Mutating a minibinder against phage protein U

The target was phage protein U from Anaerobiospirillum thomasii, or possibly one domain of it.

Target sequence: MSLGVLGYFGNGLKAVLFTCSSLQVLTFKDVQVNRSARYAQHDVIGAMPINEYVGKSLSTVSFTITLSQDHNAVPMLYFDVLKNILESGQAQKLILGPDYMGEFVLESYDENRKHFTGIGICTFAEVTLHLREVGGFNLLNEIVNKVKEVIS

Starting binder sequence: SREAVIRQFQRNVRKLERRERATRDERKRRLIRMFIDDRRLQIEELRAGEESGVTESMIMLAVLQQKQLLAQ

Computed backbone of the complex, before any changes:
Amino acid sequence: MSLGVLGYFGNGLKAVLFTCSSLQVLTFKDVQVNRSARYAQHDVIGAMPINEYVGKSLSTVSFTITLSQDHNAVPMLYFDVLKNILESGQAQKLILGPDYMGEFVLESYDENRKHFTGIGICTFAEVTLHLREVGGFNLLNEIVNKVKEVIS
Amino acid sequence: SREAVIRQFQRNVRKLERRERATRDERKRRLIRMFIDDRRLQIEELRAGEESGVTESMIMLAVLQQKQLLAQ
């Protein structure tokens, strides 16, 4: 495991870095990955049906992060970044440990705010992220890049 | 100020580029290149100003990210 950096969910300024260092601790846990394939069932007269492989479904990934003011992961700042990621609809690169998982959109997230100051500022929360894989070829980005080339 | 942050990010990109060249592990080199590319995007977003939709929270966290990436 690389010292300090445990992973990343980001694209430019819309980003969360997962760390375990003297500067910050922001870790992930309970990683669940769903991978599936699609089959079409065809009935055959007088025999068992046959399955035709038609492709794979887009994967989903979920995991929980811990946001603690005591570990320099101020929850309110991360709530803002996550809200902006969700509302952007943009894909982010996902790295968990040594694995580059690909590009994912944030479909939803659950905030569990657990500790507060006397004036109601959250100091500790657990957030569960629900991510979905972006399909293989990112056509929109390619179109945008080609338009930039023509216009420039 | 945003100009100061941009200059800091530019210096950090150069440090990461040197680290990329010094790193022999192919997987690690690709990860470093990915972080370099995102840092360059961050600089573009900061230069765009208000039109980019950048919040103060995003800038603060990006500065912290730089410290983490460089400390290694």

All structures and binding changes here were computed predictions, not experimental observations.

1. The first mutant changed S to A at position 52 of the binder, in the loop between helices 2 and 3. The serine had no steady contact with the target. With this mutation, the predicted interaction was reinforced. A52 only grazed target K14, but hydrogen bonds appeared elsewhere, from binder R39 to target Y8 and from binder S57 to target D80. Any benefit was probably indirect, perhaps from the loop settling differently without the hydroxyl. This mutant became the running best.

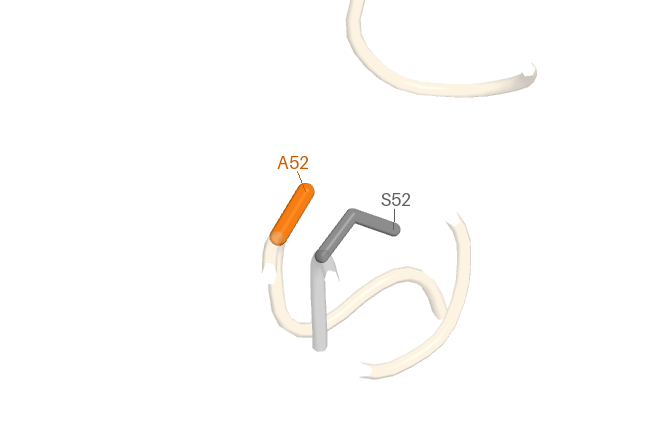
S to A at position 52, with no target residue close enough to draw; close-ups show the old side chain in gray, the new one in orange and target residues in blue. These views use one predicted model apiece and draw its polar contacts as dashes; some don't hold up in repeat predictions, and the text doesn't count them.

2. This mutant changed L to Y at position 46, in helix 2, where the leucine had packed against L13 in a target loop. The variant was predicted to bind the target less tightly than the running best. Y46 hardly reached L13, binder I59 moved into contact with that residue, and the hydrogen bonds gained in mutant 1 disappeared. A broad, rigid ring probably could not nest against the target leucine as the branched aliphatic side chain had. L46 stayed.

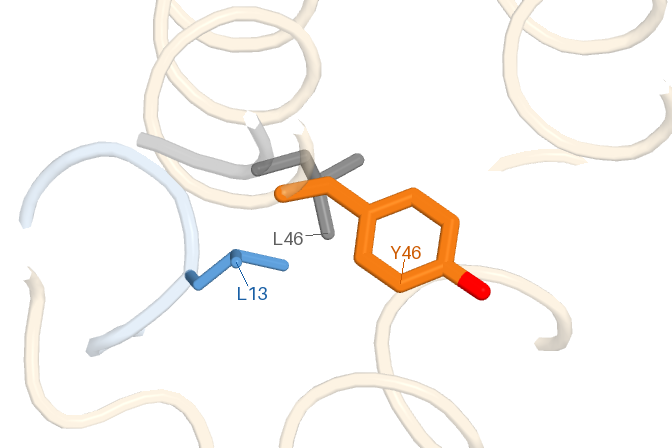
L to Y at position 46, with target L13.

3. Four mutations came together: F to Y at position 35 and D to Y at position 38 in helix 2, and A to D at position 62 and L to V at position 69 in helix 3. F35 had packed on target V5, Y8 and L17. D38 had hydrogen-bonded to target Y8, lain against Y8 and N11, and formed a salt bridge with K93. A62 had brushed target L13, and L69 had rested on target L17. In the prediction, the set severely compromised affinity for the target. No reliable bound arrangement emerged, so there were no new contacts to read. Losing the salt bridge was one plausible cause, as was putting a hydroxyl or a charge beside hydrophobic surface, but no single mutation could be blamed. None was kept.

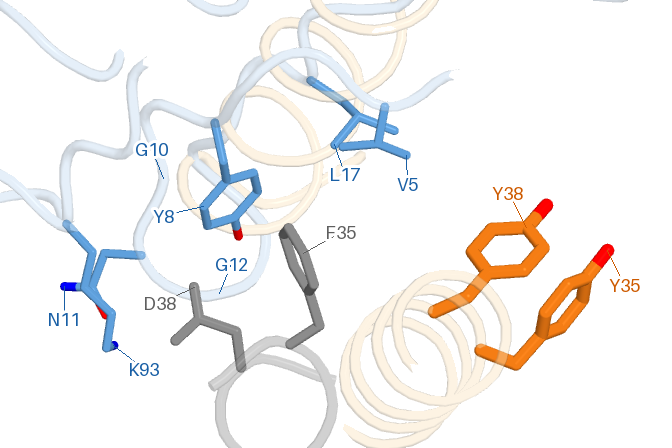
F to Y at position 35 and D to Y at position 38, laid onto the earlier design's pose, with target residues including Y8, N11, L17 and K93.

4. Next was K to R at position 28, a helix 2 site with no lasting target contact. This swap left predicted affinity about as it was. The arginine found no partner either, and trading one long, positive side chain for another away from the interface presumably gave the target little to respond to. The running best kept K28.

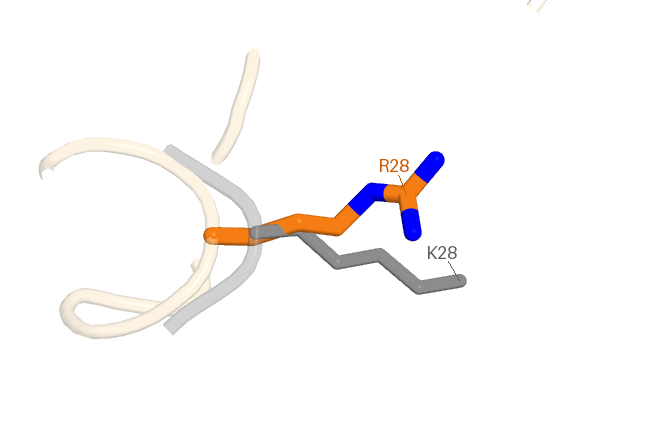
K to R at position 28, with no target residue near enough to draw.

5. This mutant changed A to P at position 4, early in helix 1, where the alanine had not engaged the target. Essentially no effect on affinity was expected. The proline also stayed clear of the target. Elsewhere, binder R27 gained a hydrogen bond to the backbone of target P98 and binder L64 packed on target Q24, without a net benefit. Proline is often tolerated in the first turn of a helix, which may be why it did no harm. It was not carried forward.

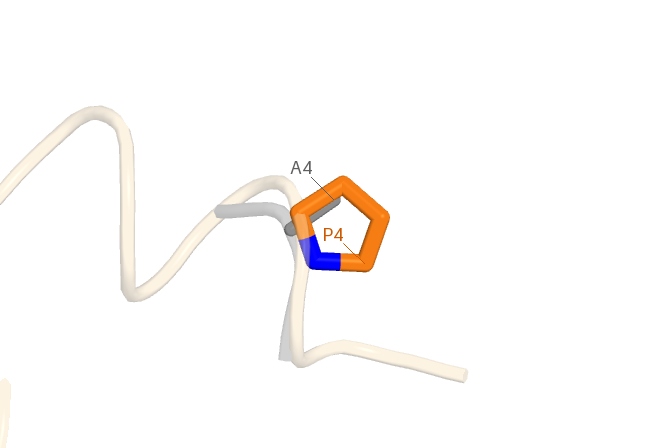
A to P at position 4, with no target residue near enough to draw.

6. This mutant combined R to Y at position 2, near the binder's N-terminus, with three mutations in helix 3: I to V at position 59, M to R at position 60 and Q to N at position 65. R2 and I59 had no steady target contacts. M60 had packed on target L77, while Q65 had packed on target L17 and hydrogen-bonded to the backbone of A15. For this variant, binding was expected to be stronger than the running best's.

Y2 and V59 remained off the interface. R60 still lay against L77, plausibly using the hydrocarbon part of its side chain. The shorter N65 kept the L17 contact but lost the backbone hydrogen bond, and the bonds from binder R39 and S57 also went. The contacts did not explain the gain, and no one mutation could take the credit. All four entered the running best.

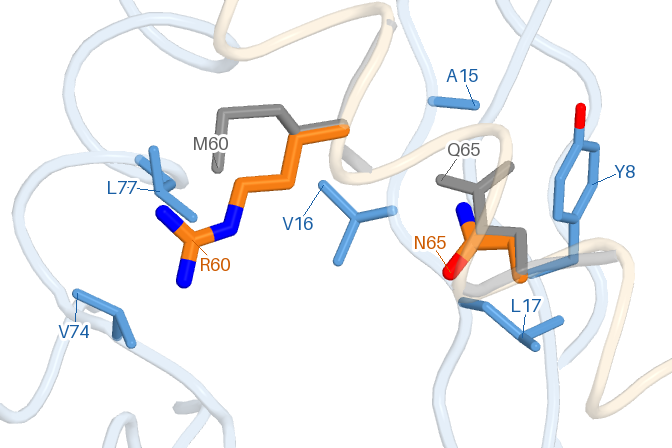
Q to N at position 65 and M to R at position 60, with target residues including A15, L17 and L77.

7. Here the mutation was E to Q at position 17, in helix 1, where the glutamate had no regular contact with the target. The modelled interaction was largely undisturbed. Q17 made no steady contact either, so the charge at this site seemed to matter little for binding. E17 was retained.

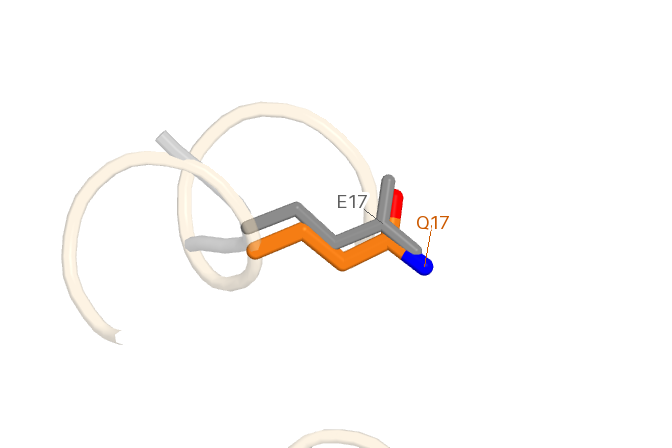
E to Q at position 17, with no target residue near enough to draw.

8. This mutant changed E to Q at position 45, in helix 2. The glutamate had packed on target G12 and L13 and hydrogen-bonded to the L13 backbone. The variant was predicted to bind far less tightly than the running best, and it could not be placed on the target with confidence. Glutamine is nearly the same size, so the loss pointed to the carboxylate. A charged oxygen generally accepts a hydrogen bond from a backbone NH more strongly than an amide oxygen does, and nearby target K14 may also have favored a negative charge. The mutation was dropped.

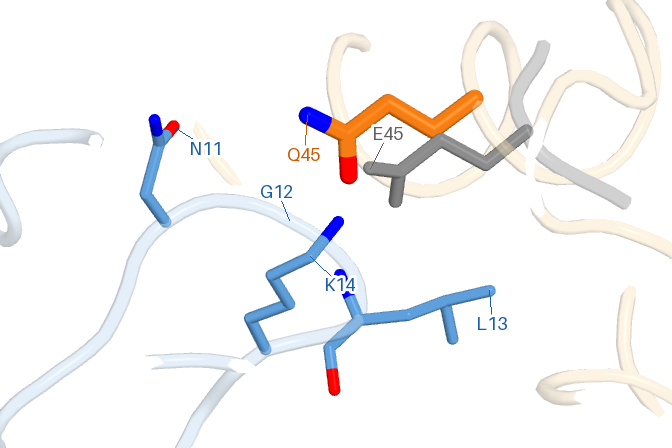
E to Q at position 45, laid onto the earlier design's pose, with target N11, G12, L13 and K14.

9. Next came L to F at position 46, replacing the leucine that sat against target L13. The mutation sharply compromised predicted affinity, leaving no dependable binding pose. Phenylalanine is thoroughly hydrophobic, so together with mutant 2 this suggested that ring shape was the problem, more than tyrosine's hydroxyl. Why F fared worse than Y was unclear. L46 stayed.

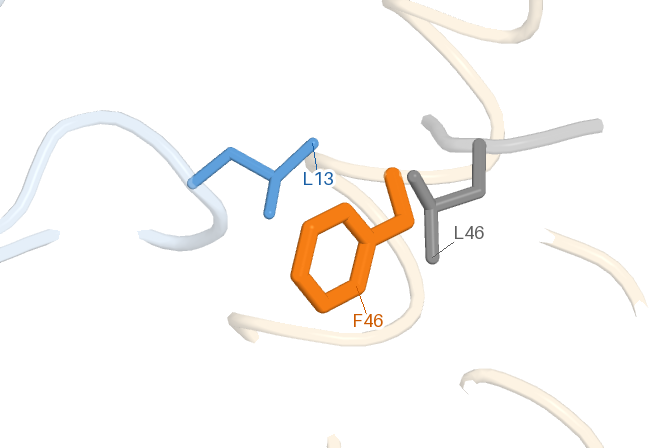
L to F at position 46, laid onto the earlier design's pose, with target L13.

10. This mutant changed E to K at position 45, where the glutamate had lain along target G12 and L13 and bonded to the L13 backbone. The swap greatly weakened predicted affinity, and again no trustworthy complex emerged. Lysine's side chain cannot accept a hydrogen bond, and it would have brought a positive charge near target K14. Either problem fitted a need for the carboxylate, and E45 was kept.

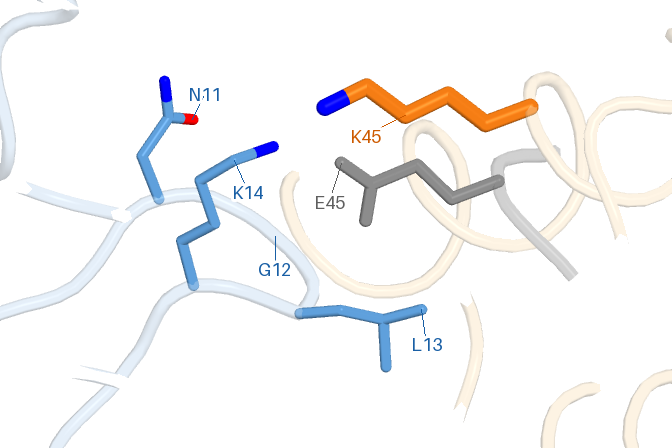
E to K at position 45, laid onto the earlier design's pose, with target N11, G12, L13 and K14.

11. The mutation here was L to Y at position 41, in helix 2, where the leucine had covered target N11 and G12. The expected effect on affinity was detrimental. Y41 touched the same target residues, but binder D38 no longer packed on N11. The larger ring may have sat awkwardly on this loop while adding no new partner, though the contacts changed too little to be sure. The running best kept L41.

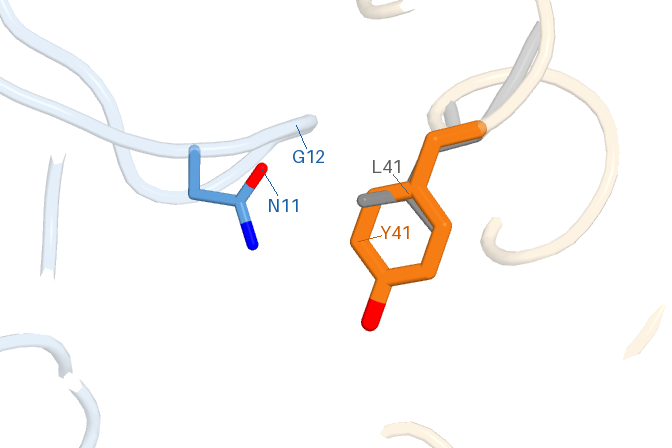
L to Y at position 41, with target N11 and G12.

12. This mutant changed R to T at position 39, in helix 2. The arginine had bonded to target Y8 in an earlier design, but had no steady contact in the running best. Binding was expected to be stronger with the threonine. T39 made no steady contact itself, while binder F35, one helical turn away, gained packing on target I95. Removing a long, charged neighbor may have let F35 settle onto the hydrophobic strand surface. This mutant became the running best.

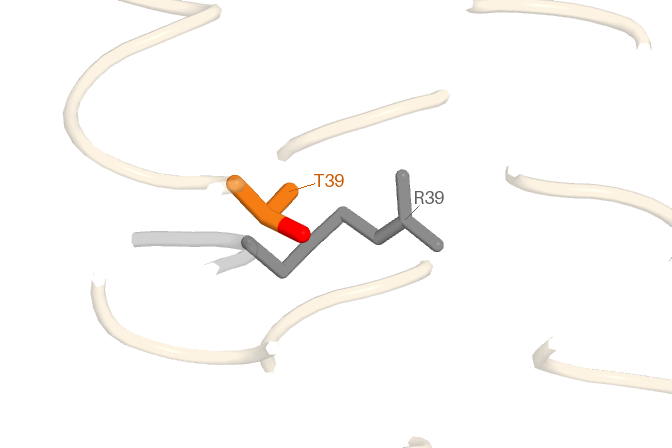
R to T at position 39, with no target residue near enough to draw.

13. Next was L to I at position 41, where the leucine had packed on target N11 and G12. The predicted interaction was about as strong as before. I41 kept G12 but lost N11, and binder R27 came to rest on target P98. Set beside mutant 11, this suggested that the site accepted a medium aliphatic side chain more readily than a large ring. With no clear gain, L41 stayed.

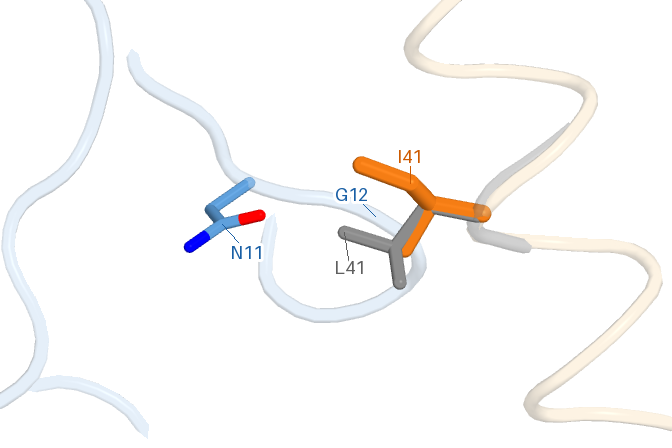
L to I at position 41, with target N11 and G12.

14. This mutant changed R to L at position 60, in helix 3, where the arginine had leaned on target L77. The variant was predicted to bind about as well as the running best. L60 only skimmed L77, despite being more hydrophobic. Methionine and arginine had both reached that residue, so length probably made the contact, but neither the contact nor the charge seemed to be worth much. R60 was retained.

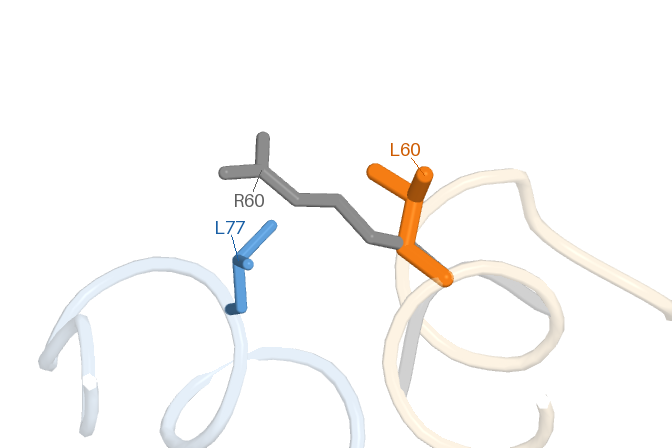
R to L at position 60, with target L77.

15. Here the mutation was E to N at position 45, replacing the glutamate that packed on target G12 and L13 and bonded to the L13 backbone. It compromised predicted affinity. N45 still touched L13 but lost both G12 and the hydrogen bond, and binder D38 stopped packing on target Y8 and N11. A shorter, neutral side chain apparently could not stand in for the carboxylate, although the contacts did not show why it cost less than glutamine. E45 stayed.

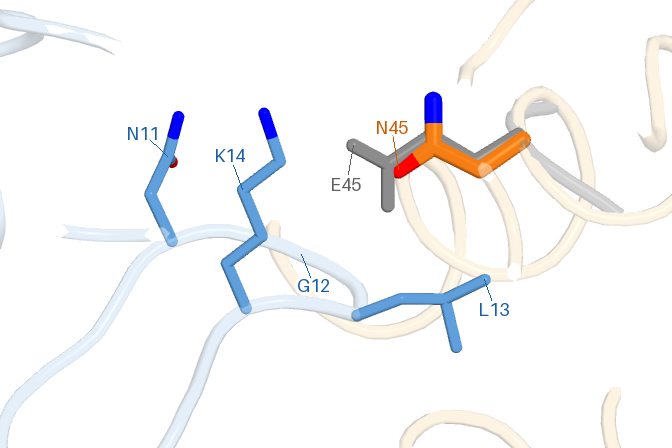
E to N at position 45, with target N11, G12, L13 and K14.

16. This mutant changed L to E at position 31, in helix 2, where the leucine had packed on target I95. The swap left predicted affinity roughly unchanged. E31 turned to the target's N-terminus, packing on M1 and hydrogen-bonding to the side chain and backbone of S2. Binder K28 gained contact with target S2, and binder I32 and F35 with target L3. Meanwhile, binder D38 lost its packing on target Y8 and N11, and binder Q72 left target V5. The gains and losses seemed to cancel, and L31 was kept.

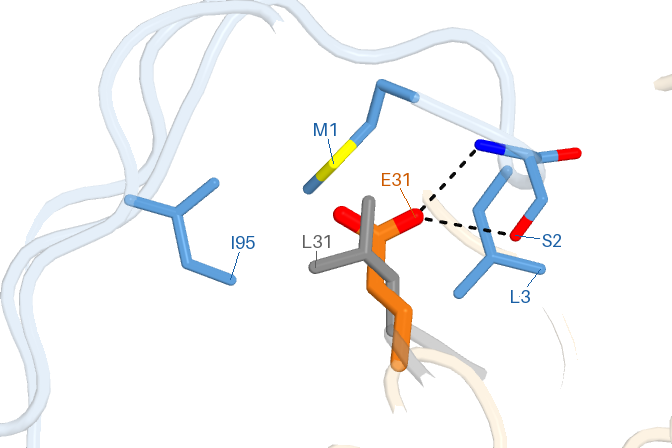
L to E at position 31, with target M1, S2, L3 and I95.

The best design overall was mutant 12, which was predicted to bind far better than the start, with a confidently modelled interface. It carried R to Y at position 2, R to T at position 39, S to A at position 52, I to V at position 59, M to R at position 60 and Q to N at position 65.

Final binder sequence: SYEAVIRQFQRNVRKLERRERATRDERKRRLIRMFIDDTRLQIEELRAGEEAGVTESMVRLAVLNQKQLLAQ

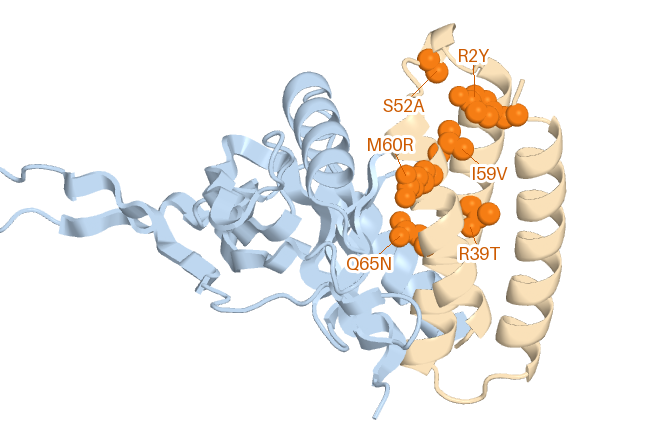
The whole final complex, with the target in pale blue, the binder in pale orange and the side chains that differ from the start as orange spheres.

Above all, the predictions favored a close fit between binder helix 2 and the target loop from N11 to L13. That meant glutamate at position 45 to bond to the L13 backbone, leucine at 46 to pack on L13, and leucine or isoleucine at 41 over G12. Binder Q42 also bonded to the G12 backbone, while D38 bonded to target Y8 and G12 and paired with K93.

Hydrophobic side chains covered the neighboring surface: binder F35 on target Y8 and I95, M34 on Y100, M58 on L13, K14 and N84, and L61 on L77, Y78 and V81. Polar ones added hydrogen bonds, binder T55 to target D80 and Q68 to T19, S21 and Q24. These residues, like D38 and Q42, were never mutated alone, so their importance was inferred from the modelled structure.

Binder positions 31 and 60 were more forgiving, and alanine at 52 and threonine at 39 were favored despite making little or no contact themselves. What the predictions argued against was an aromatic ring at 46, tyrosine at 41, and a neutral amide or a positive charge in place of the glutamate at 45.